Minibinder design against a Clostridium phage head-tail adaptor

Target, the phage head-tail adaptor from Clostridium (possibly one domain of it): MPRVDNFKIQAHEFRAPIEIQRADIEDDEDNIPTYSNWQTLLKTKARVKTNKDDEEAMLQGEGDIIIKTFTIRARKDITIRKSDRIVYKNKIFDIKSVEDVQEKGIFIVIKGEYRGLDINEYSD

Starting minibinder: QHQQKEKIYNKLIDIFDQYFDQLDQLDDQLEQNDDQQQQAELKIKKRYVERKIDRLMRELQRVAQQ

This is the structural model for those sequences.
Amino acid sequence: MPRVDNFKIQAHEFRAPIEIQRADIEDDEDNIPTYSNWQTLLKTKARVKTNKDDEEAMLQGEGDIIIKTFTIRARKDITIRKSDRIVYKNKIFDIKSVEDVQEKGIFIVIKGEYRGLDINEYSD
Amino acid sequence: QHQQKEKIYNKLIDIFDQYFDQLDQLDDQLEQNDDQQQQAELKIKKRYVERKIDRLMRELQRVAQQ
């Protein structure tokens, strides 16, 4: 019975605009992957929770690292990868995990990590 | 029967997606609109759509558990 707690998520909580981006990935001369041409994969509205209230954020002292949990509705035509990134309020979040809530195909929970890189401060 | 269950589930997902798109459009309209009377009307529509989504989420869960 308690495994349905994620279905207590209410529609009014999905208000934050985010953008999920995907890059072209090419290996360089040393077989090290490089990322270029970050393009919009999906623009959606998310529920955003700050990891300060998440027990996984108990590791204090990580400096300027901010961890946020993004919940979005699942898409049939799009699979989100850990190599994708999230732009939220012009901040770039690296994706650390992607989980299908209870494997129901309704919501995806993404853990993102911000390490100080903003979208407007990096240009190619 | 399991094929019928999957068809019902997929149809509910499509309806759920349509209402969520509508909710997203209402949120965008609320951000762009400064008229207090239109804001009140949009908020009423938004609450109605939110209630439909919440009911659909519960129905999706019920069908998935059968």

All structures were computed and all binding outcomes inferred from them; nothing was measured.

1. With D to H at position 17 and F to W at position 20, both in the binder's first helix, predicted binding improved. The starting design could not be placed reliably on the target, but this candidate could. Binder W20 rested against target F14, R73 and F107. Binder H17 lay against target R73, hydrogen-bonded to it through its own backbone, and also hydrogen-bonded to the backbone of target G105. Flat rings suit a surface of phenylalanine and arginine, although the contributions of these mutations were not separated. The candidate became the working design.

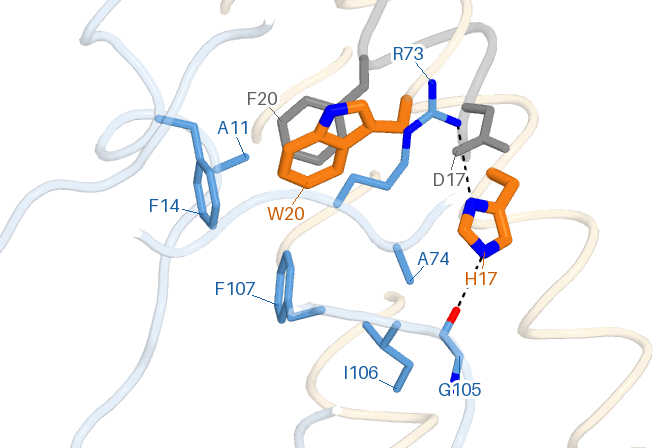
D to H at position 17 and F to W at position 20, with old side chains gray, new ones orange, and target residues including F14, R73, G105 and F107 blue. Only one of the repeated predictions is pictured each time, with dashes for its possible hydrogen bonds; the text counts only contacts that most of the models share.

2. The consequence of H to N at position 17 was weakened predicted binding. Binder N17 kept the backbone hydrogen bond to target R73, but lost the packing against that arginine and the bond to the backbone of target G105. Asparagine can form hydrogen bonds too, so the loss suggested that the reach and flat face of histidine mattered here. H17 stayed.

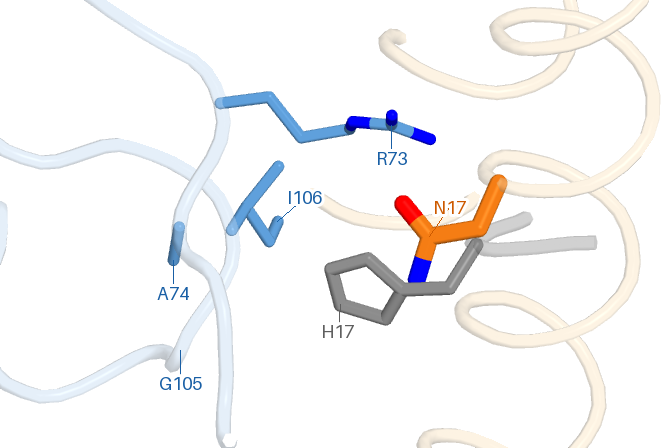
H to N at position 17, beside target R73, A74, G105 and I106.

3. The candidate with M to L at position 57, in the second helix, was predicted to bind more tightly than the working design. Methionine had touched target Q10 and F107, whereas leucine kept only F107. The contacts alone did not explain the gain. Possibly the shorter, less flexible leucine fitted against the aromatic ring while giving up less freedom of movement. L57 was carried forward.

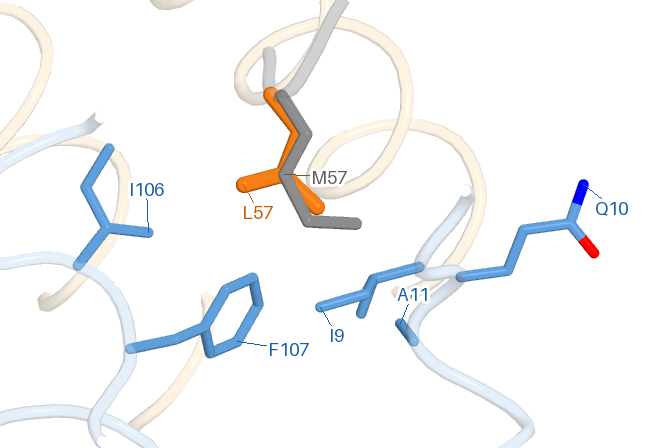
M to L at position 57, with target I9, Q10, A11, I106 and F107.

4. I to L at position 13 and D to N at position 27 together strengthened modelled binding to the target. Binder L13 only grazed target K104, G105 and I106, as isoleucine had. Farther along the first helix, position 27 exchanged a salt bridge with target K45 for a glancing contact. Elsewhere, binder Y9 gained a hydrogen bond to the backbone of target K104. A small shift in how the helix sat may have helped, but neither mutated site showed an obvious cause. Both mutations entered the working design.

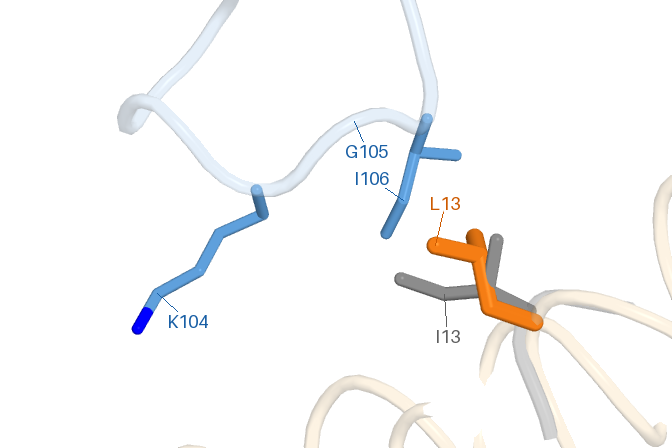
I to L at position 13, next to target K104, G105 and I106.

5. N to S at position 27 and I to K at position 53 brought a large predicted loss in complex formation. No reliable binding arrangement emerged. In the working design, binder N27 had hardly reached target K45, while binder I53, in the second helix, sat against target A11. Placing a charged lysine against the alanine's methyl group seemed the likelier problem, though the serine could not be ruled out. Neither mutation was kept.

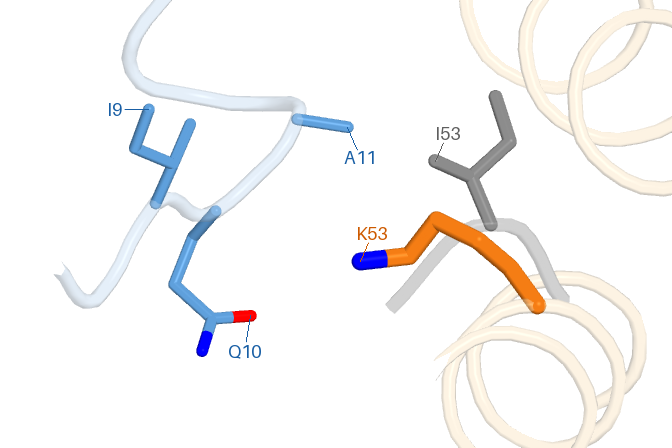
I to K at position 53, near target I9, Q10 and A11.

6. The candidate with W to D at position 20 and L to F at position 57 seemed, in the prediction, to bind far less strongly than the working design. It had no dependable placement on the target. Aspartate offered little to replace the broad contact of binder W20 with target F14, R73 and F107, even with a charge opposite to the arginine's. Phenylalanine may also have crowded the spot where binder L57 met target F107. The working design was unchanged.

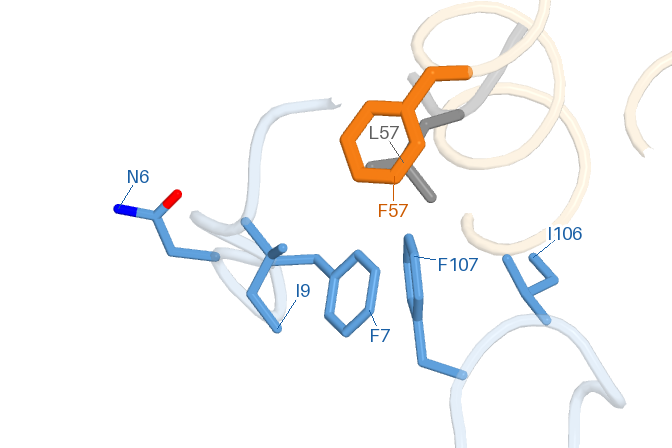
L to F at position 57, with target N6, F7, I9, I106 and F107.

7. With Y to F at position 9 and L to M at position 60, computed binding improved. Lacking the tyrosine hydroxyl, binder F9 lost the hydrogen bond to the backbone of target K104 and packed against that residue instead. Binder M60, in the second helix, met target I106 as leucine had. Binder L13 now settled against target I106 too, while binder H17 lost its backbone hydrogen bond to target R73. Closer nonpolar packing around this target loop may have outweighed the lost bonds, though neither mutation could be credited alone. Both were carried forward.

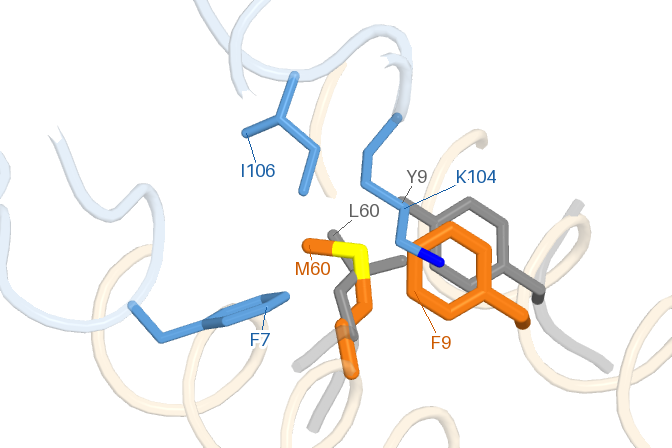
Y to F at position 9 and L to M at position 60, with target F7, K104 and I106.

8. The result of L to H at position 13 and L to K at position 57 was greatly weakened predicted binding. The complex could no longer be modelled with confidence. The binder's leucines had covered target I106 and F107, respectively. Their polar or charged replacements would have had to shed water to lie against these hydrophobic residues, which could account for the loss at either site. Both leucines stayed.

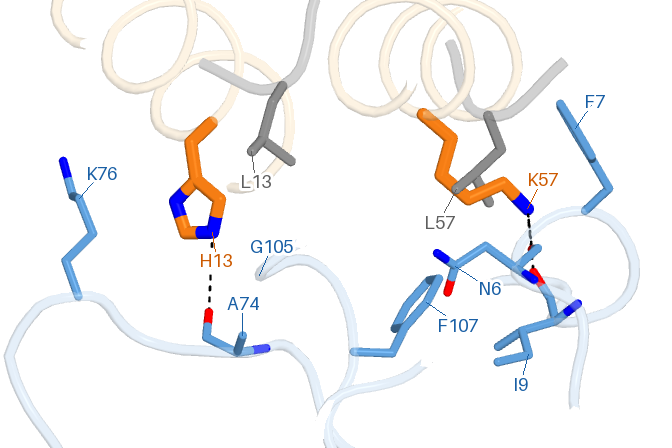
L to H at position 13 and L to K at position 57, with target residues including F7, I9, G105 and F107.

9. The candidate with F to E at position 9 and W to E at position 20 was predicted to bind much more loosely than the working design. It found no convincing position on the target. Binder F9 had leaned on target K104, and binder W20 on target F14, R73 and F107. Glutamate might in principle pair with lysine or arginine, but those long side chains also offer packing surface, and opposite charge apparently could not replace the rings. Both mutations were dropped.

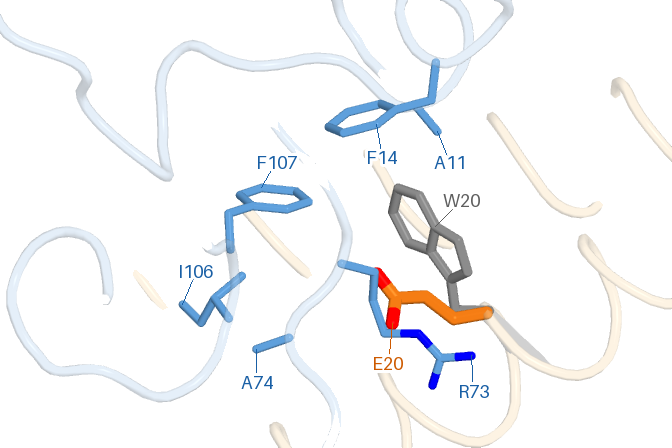
W to E at position 20, laid onto the earlier design's pose, with target residues including F14, R73 and F107.

10. M to E at position 60 weakened modelled binding to the target. Binder E60 still touched target I106, and it added both packing and a salt bridge with target K104, so the contacts by themselves looked favorable. One possible reason for the loss was that an exposed salt bridge repaid too little of the cost of holding a carboxylate beside isoleucine. M60 was retained.

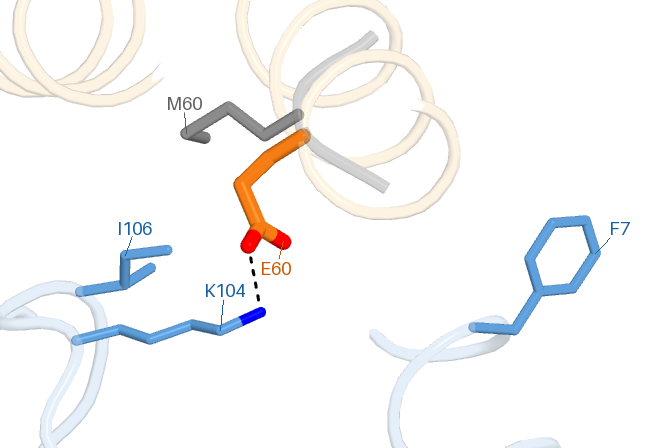
M to E at position 60, beside target F7, K104 and I106.

11. K to M at position 11 and D to S at position 34 made no clear difference to predicted complex formation. Binder position 11 lay in the first helix and position 34 in a loop, and neither held a lasting contact with the target before or after mutation. Removing these charges therefore appeared to matter little to the interface. The working design kept K11 and D34.

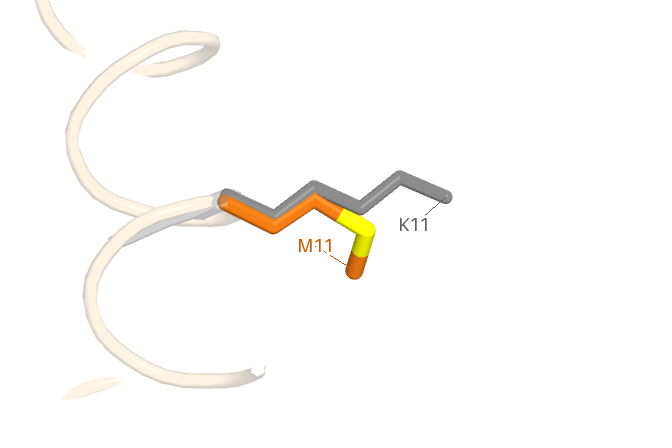
K to M at position 11, with no target residue close enough to be drawn.

12. The candidate with L to I at position 13 and M to F at position 60 appeared, as modelled, to bind far less strongly than the working design. Both binder positions still packed against target I106, so the contacts did not explain the drop. Shape was a plausible cause: isoleucine branches closer to the backbone than leucine, and phenylalanine is bulkier and stiffer than methionine. Their separate effects remained unknown, and neither was adopted.

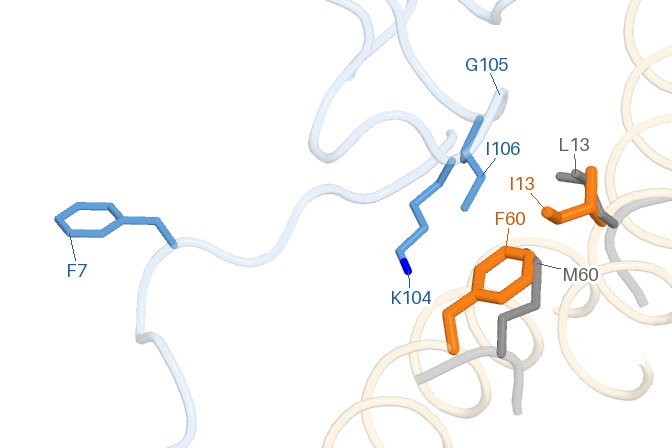
L to I at position 13 and M to F at position 60, with target F7, K104, G105 and I106.

13. With D to Q at position 24, predicted binding weakened sharply. Binder D24, in the first helix, had formed a salt bridge with target R73, and with the longer, neutral glutamine the binder could not be docked reliably. Because this mutation came alone, the loss could be assigned to position 24. It suggested that a negative charge beside the target arginine helped anchor the interface. D24 stayed.

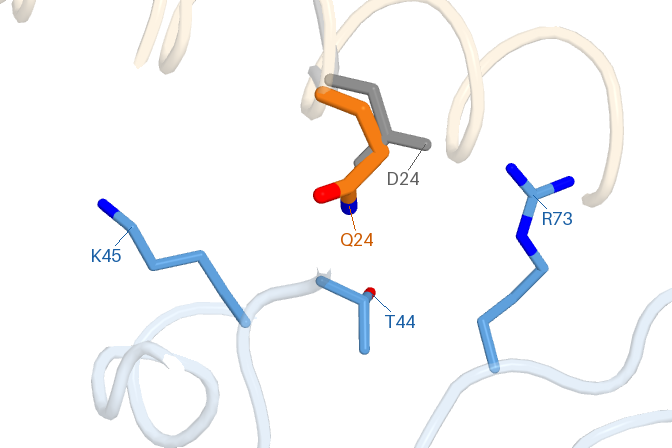
D to Q at position 24, laid onto the earlier design's pose, with target T44, K45 and R73.

14. The consequence of D to Q at position 21 and L to K at position 57 was much weaker computed binding. No trustworthy complex was obtained. Binder D21 had also formed a salt bridge with target R73, which glutamine could not reproduce, while lysine put a charge where binder L57 had met target F107. Either could have been responsible. K57 had appeared in candidate 8 as well, but there too it came with another mutation. D21 and L57 were kept.

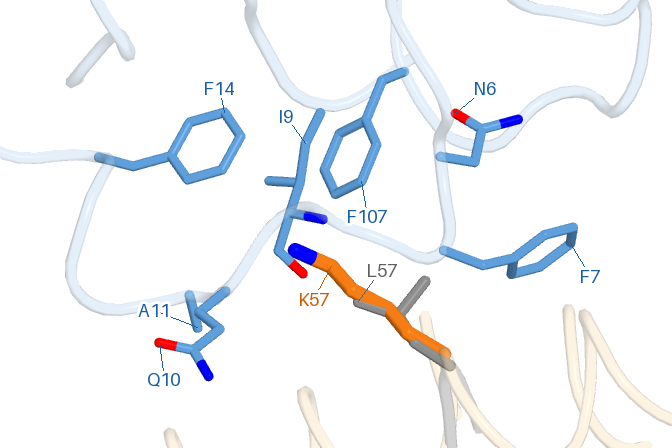
L to K at position 57, laid onto the earlier design's pose, with target residues including I9, Q10, F14 and F107.

15. The candidate with W to G at position 20 and Q to G at position 61 was predicted to be a far looser binder than the working design. Binder G20 lost the packing against target F14 and F107 and only brushed target R73. Binder G61 scarcely reached target F7, where glutamine had rested. Binder H17 lost its hydrogen bond and packing with target R73, and binder D21 moved its salt bridge from target R73 to R75. A new salt bridge from binder D14 to target K76 and a hydrogen bond from binder D24 to target T44 did not compensate. Removing the side chains probably disrupted the fit around target R73, and glycine may also have destabilized the helices. The candidate was set aside.

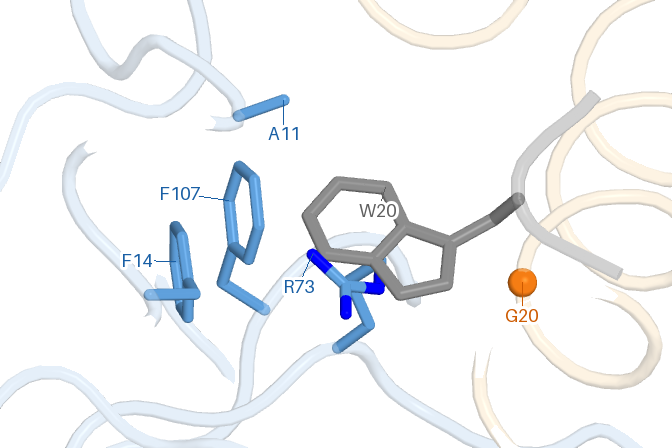
W to G at position 20, with target A11, F14, R73 and F107.

16. E to L at position 50 and L to Y at position 57 greatly weakened predicted binding to the target. Binder L50, in the second helix, lay against target A11 and H12 as glutamate had. Binder Y57 reached target I9 and I106 as well as F107. Across in the first helix, F9 gained contact with target I106, W20 gained target A11, and H17 recovered its backbone hydrogen bond to target R73. However, binder L13 left target I106, binder F16 left target R73, and binder H17 lost its bond to the backbone of target G105. The larger tyrosine may have displaced the neighboring helix, although the lost charge at position 50 could also have contributed. Neither mutation was carried forward.

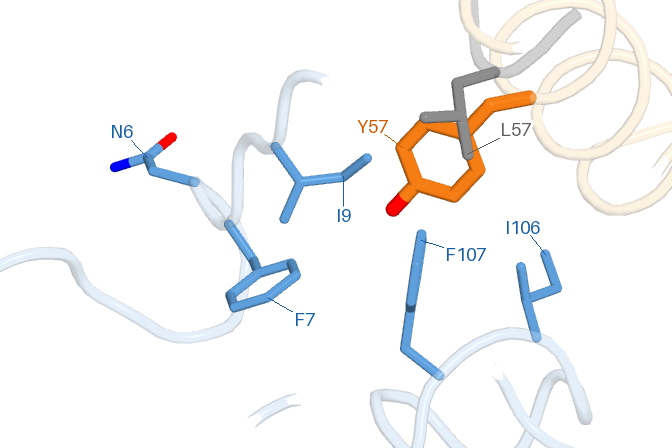
L to Y at position 57, with target N6, F7, I9, I106 and F107.

17. The candidate with F to L at position 16 seemed, by prediction, to bind far less strongly than the working design. Binder F16, in the first helix, had spanned target R73, I106 and F107, whereas leucine only skimmed I106. Binder L13 also lost its packing against target I106, and binder H17 lost its packing and hydrogen bond with target R73. In exchange, binder D14 formed a salt bridge with target K76, binder H17 leaned on that lysine, and the backbone of binder W20 hydrogen-bonded to target R73. The phenyl ring probably both filled the site and kept its neighbors aligned, which a smaller hydrophobic side chain could not do. F16 stayed.

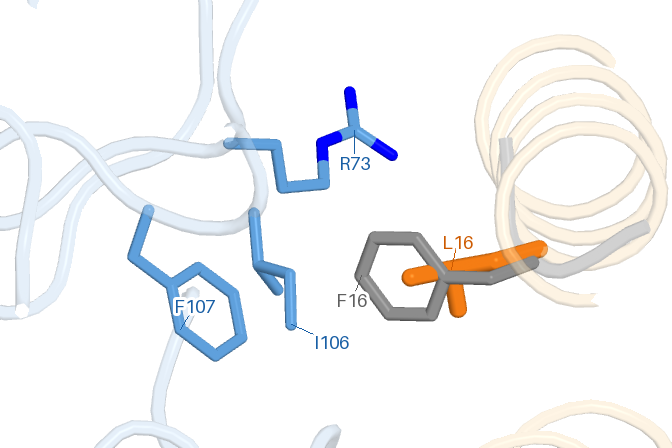
F to L at position 16, with target R73, I106 and F107.

The best design overall was candidate 7, which had a confidently modelled interface and was predicted to bind far better than the starting design. It differed from the start by carrying F9, L13, H17, W20, N27, L57 and M60.

Final sequence: QHQQKEKIFNKLLDIFHQYWDQLDQLNDQLEQNDDQQQQAELKIKKRYVERKIDRLLREMQRVAQQ

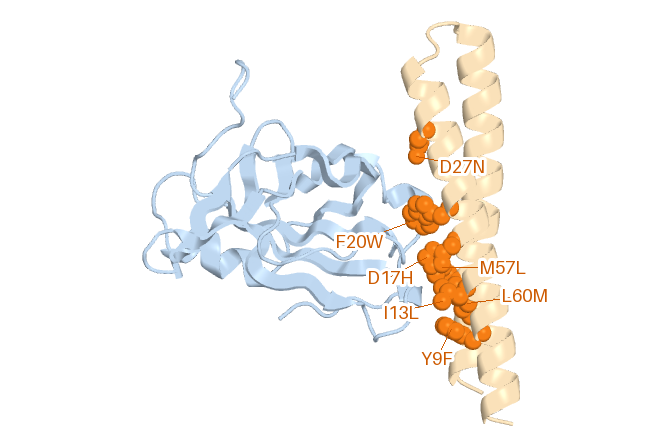
The whole final complex, with the target pale blue, the binder pale orange, and side chains that differ from the start as orange spheres.

The predictions favored a binder that covered target F14, I106 and F107 with hydrophobic side chains and surrounded target R73 with rings and negative charge. On the first helix, this meant aromatic F16 and W20, H17 reaching target R73 and the backbone of G105, and acidic D21 and D24 pairing with that arginine. Single mutations supported F16, H17 and D24 directly, while the case for W20 and D21 rested on contacts and paired mutations.

Around this center, the predictions favored nonpolar side chains of particular shapes: binder L57 against target F107, binder L13 and M60 against target I106, and binder F9 along target K104. Binder I53 and Q61 extended the interface to target A11 and F7, while binder positions 11 and 34 tolerated the changes tried.

The predictions disfavored shrinking the central aromatics, neutralizing the acids beside target R73, and putting charge into the hydrophobic contacts, even where a new salt bridge formed. Aromatic rings at binder positions 57 and 60 also accompanied large predicted losses, though always alongside another mutation, so medium-sized nonpolar side chains were the better-supported choice there.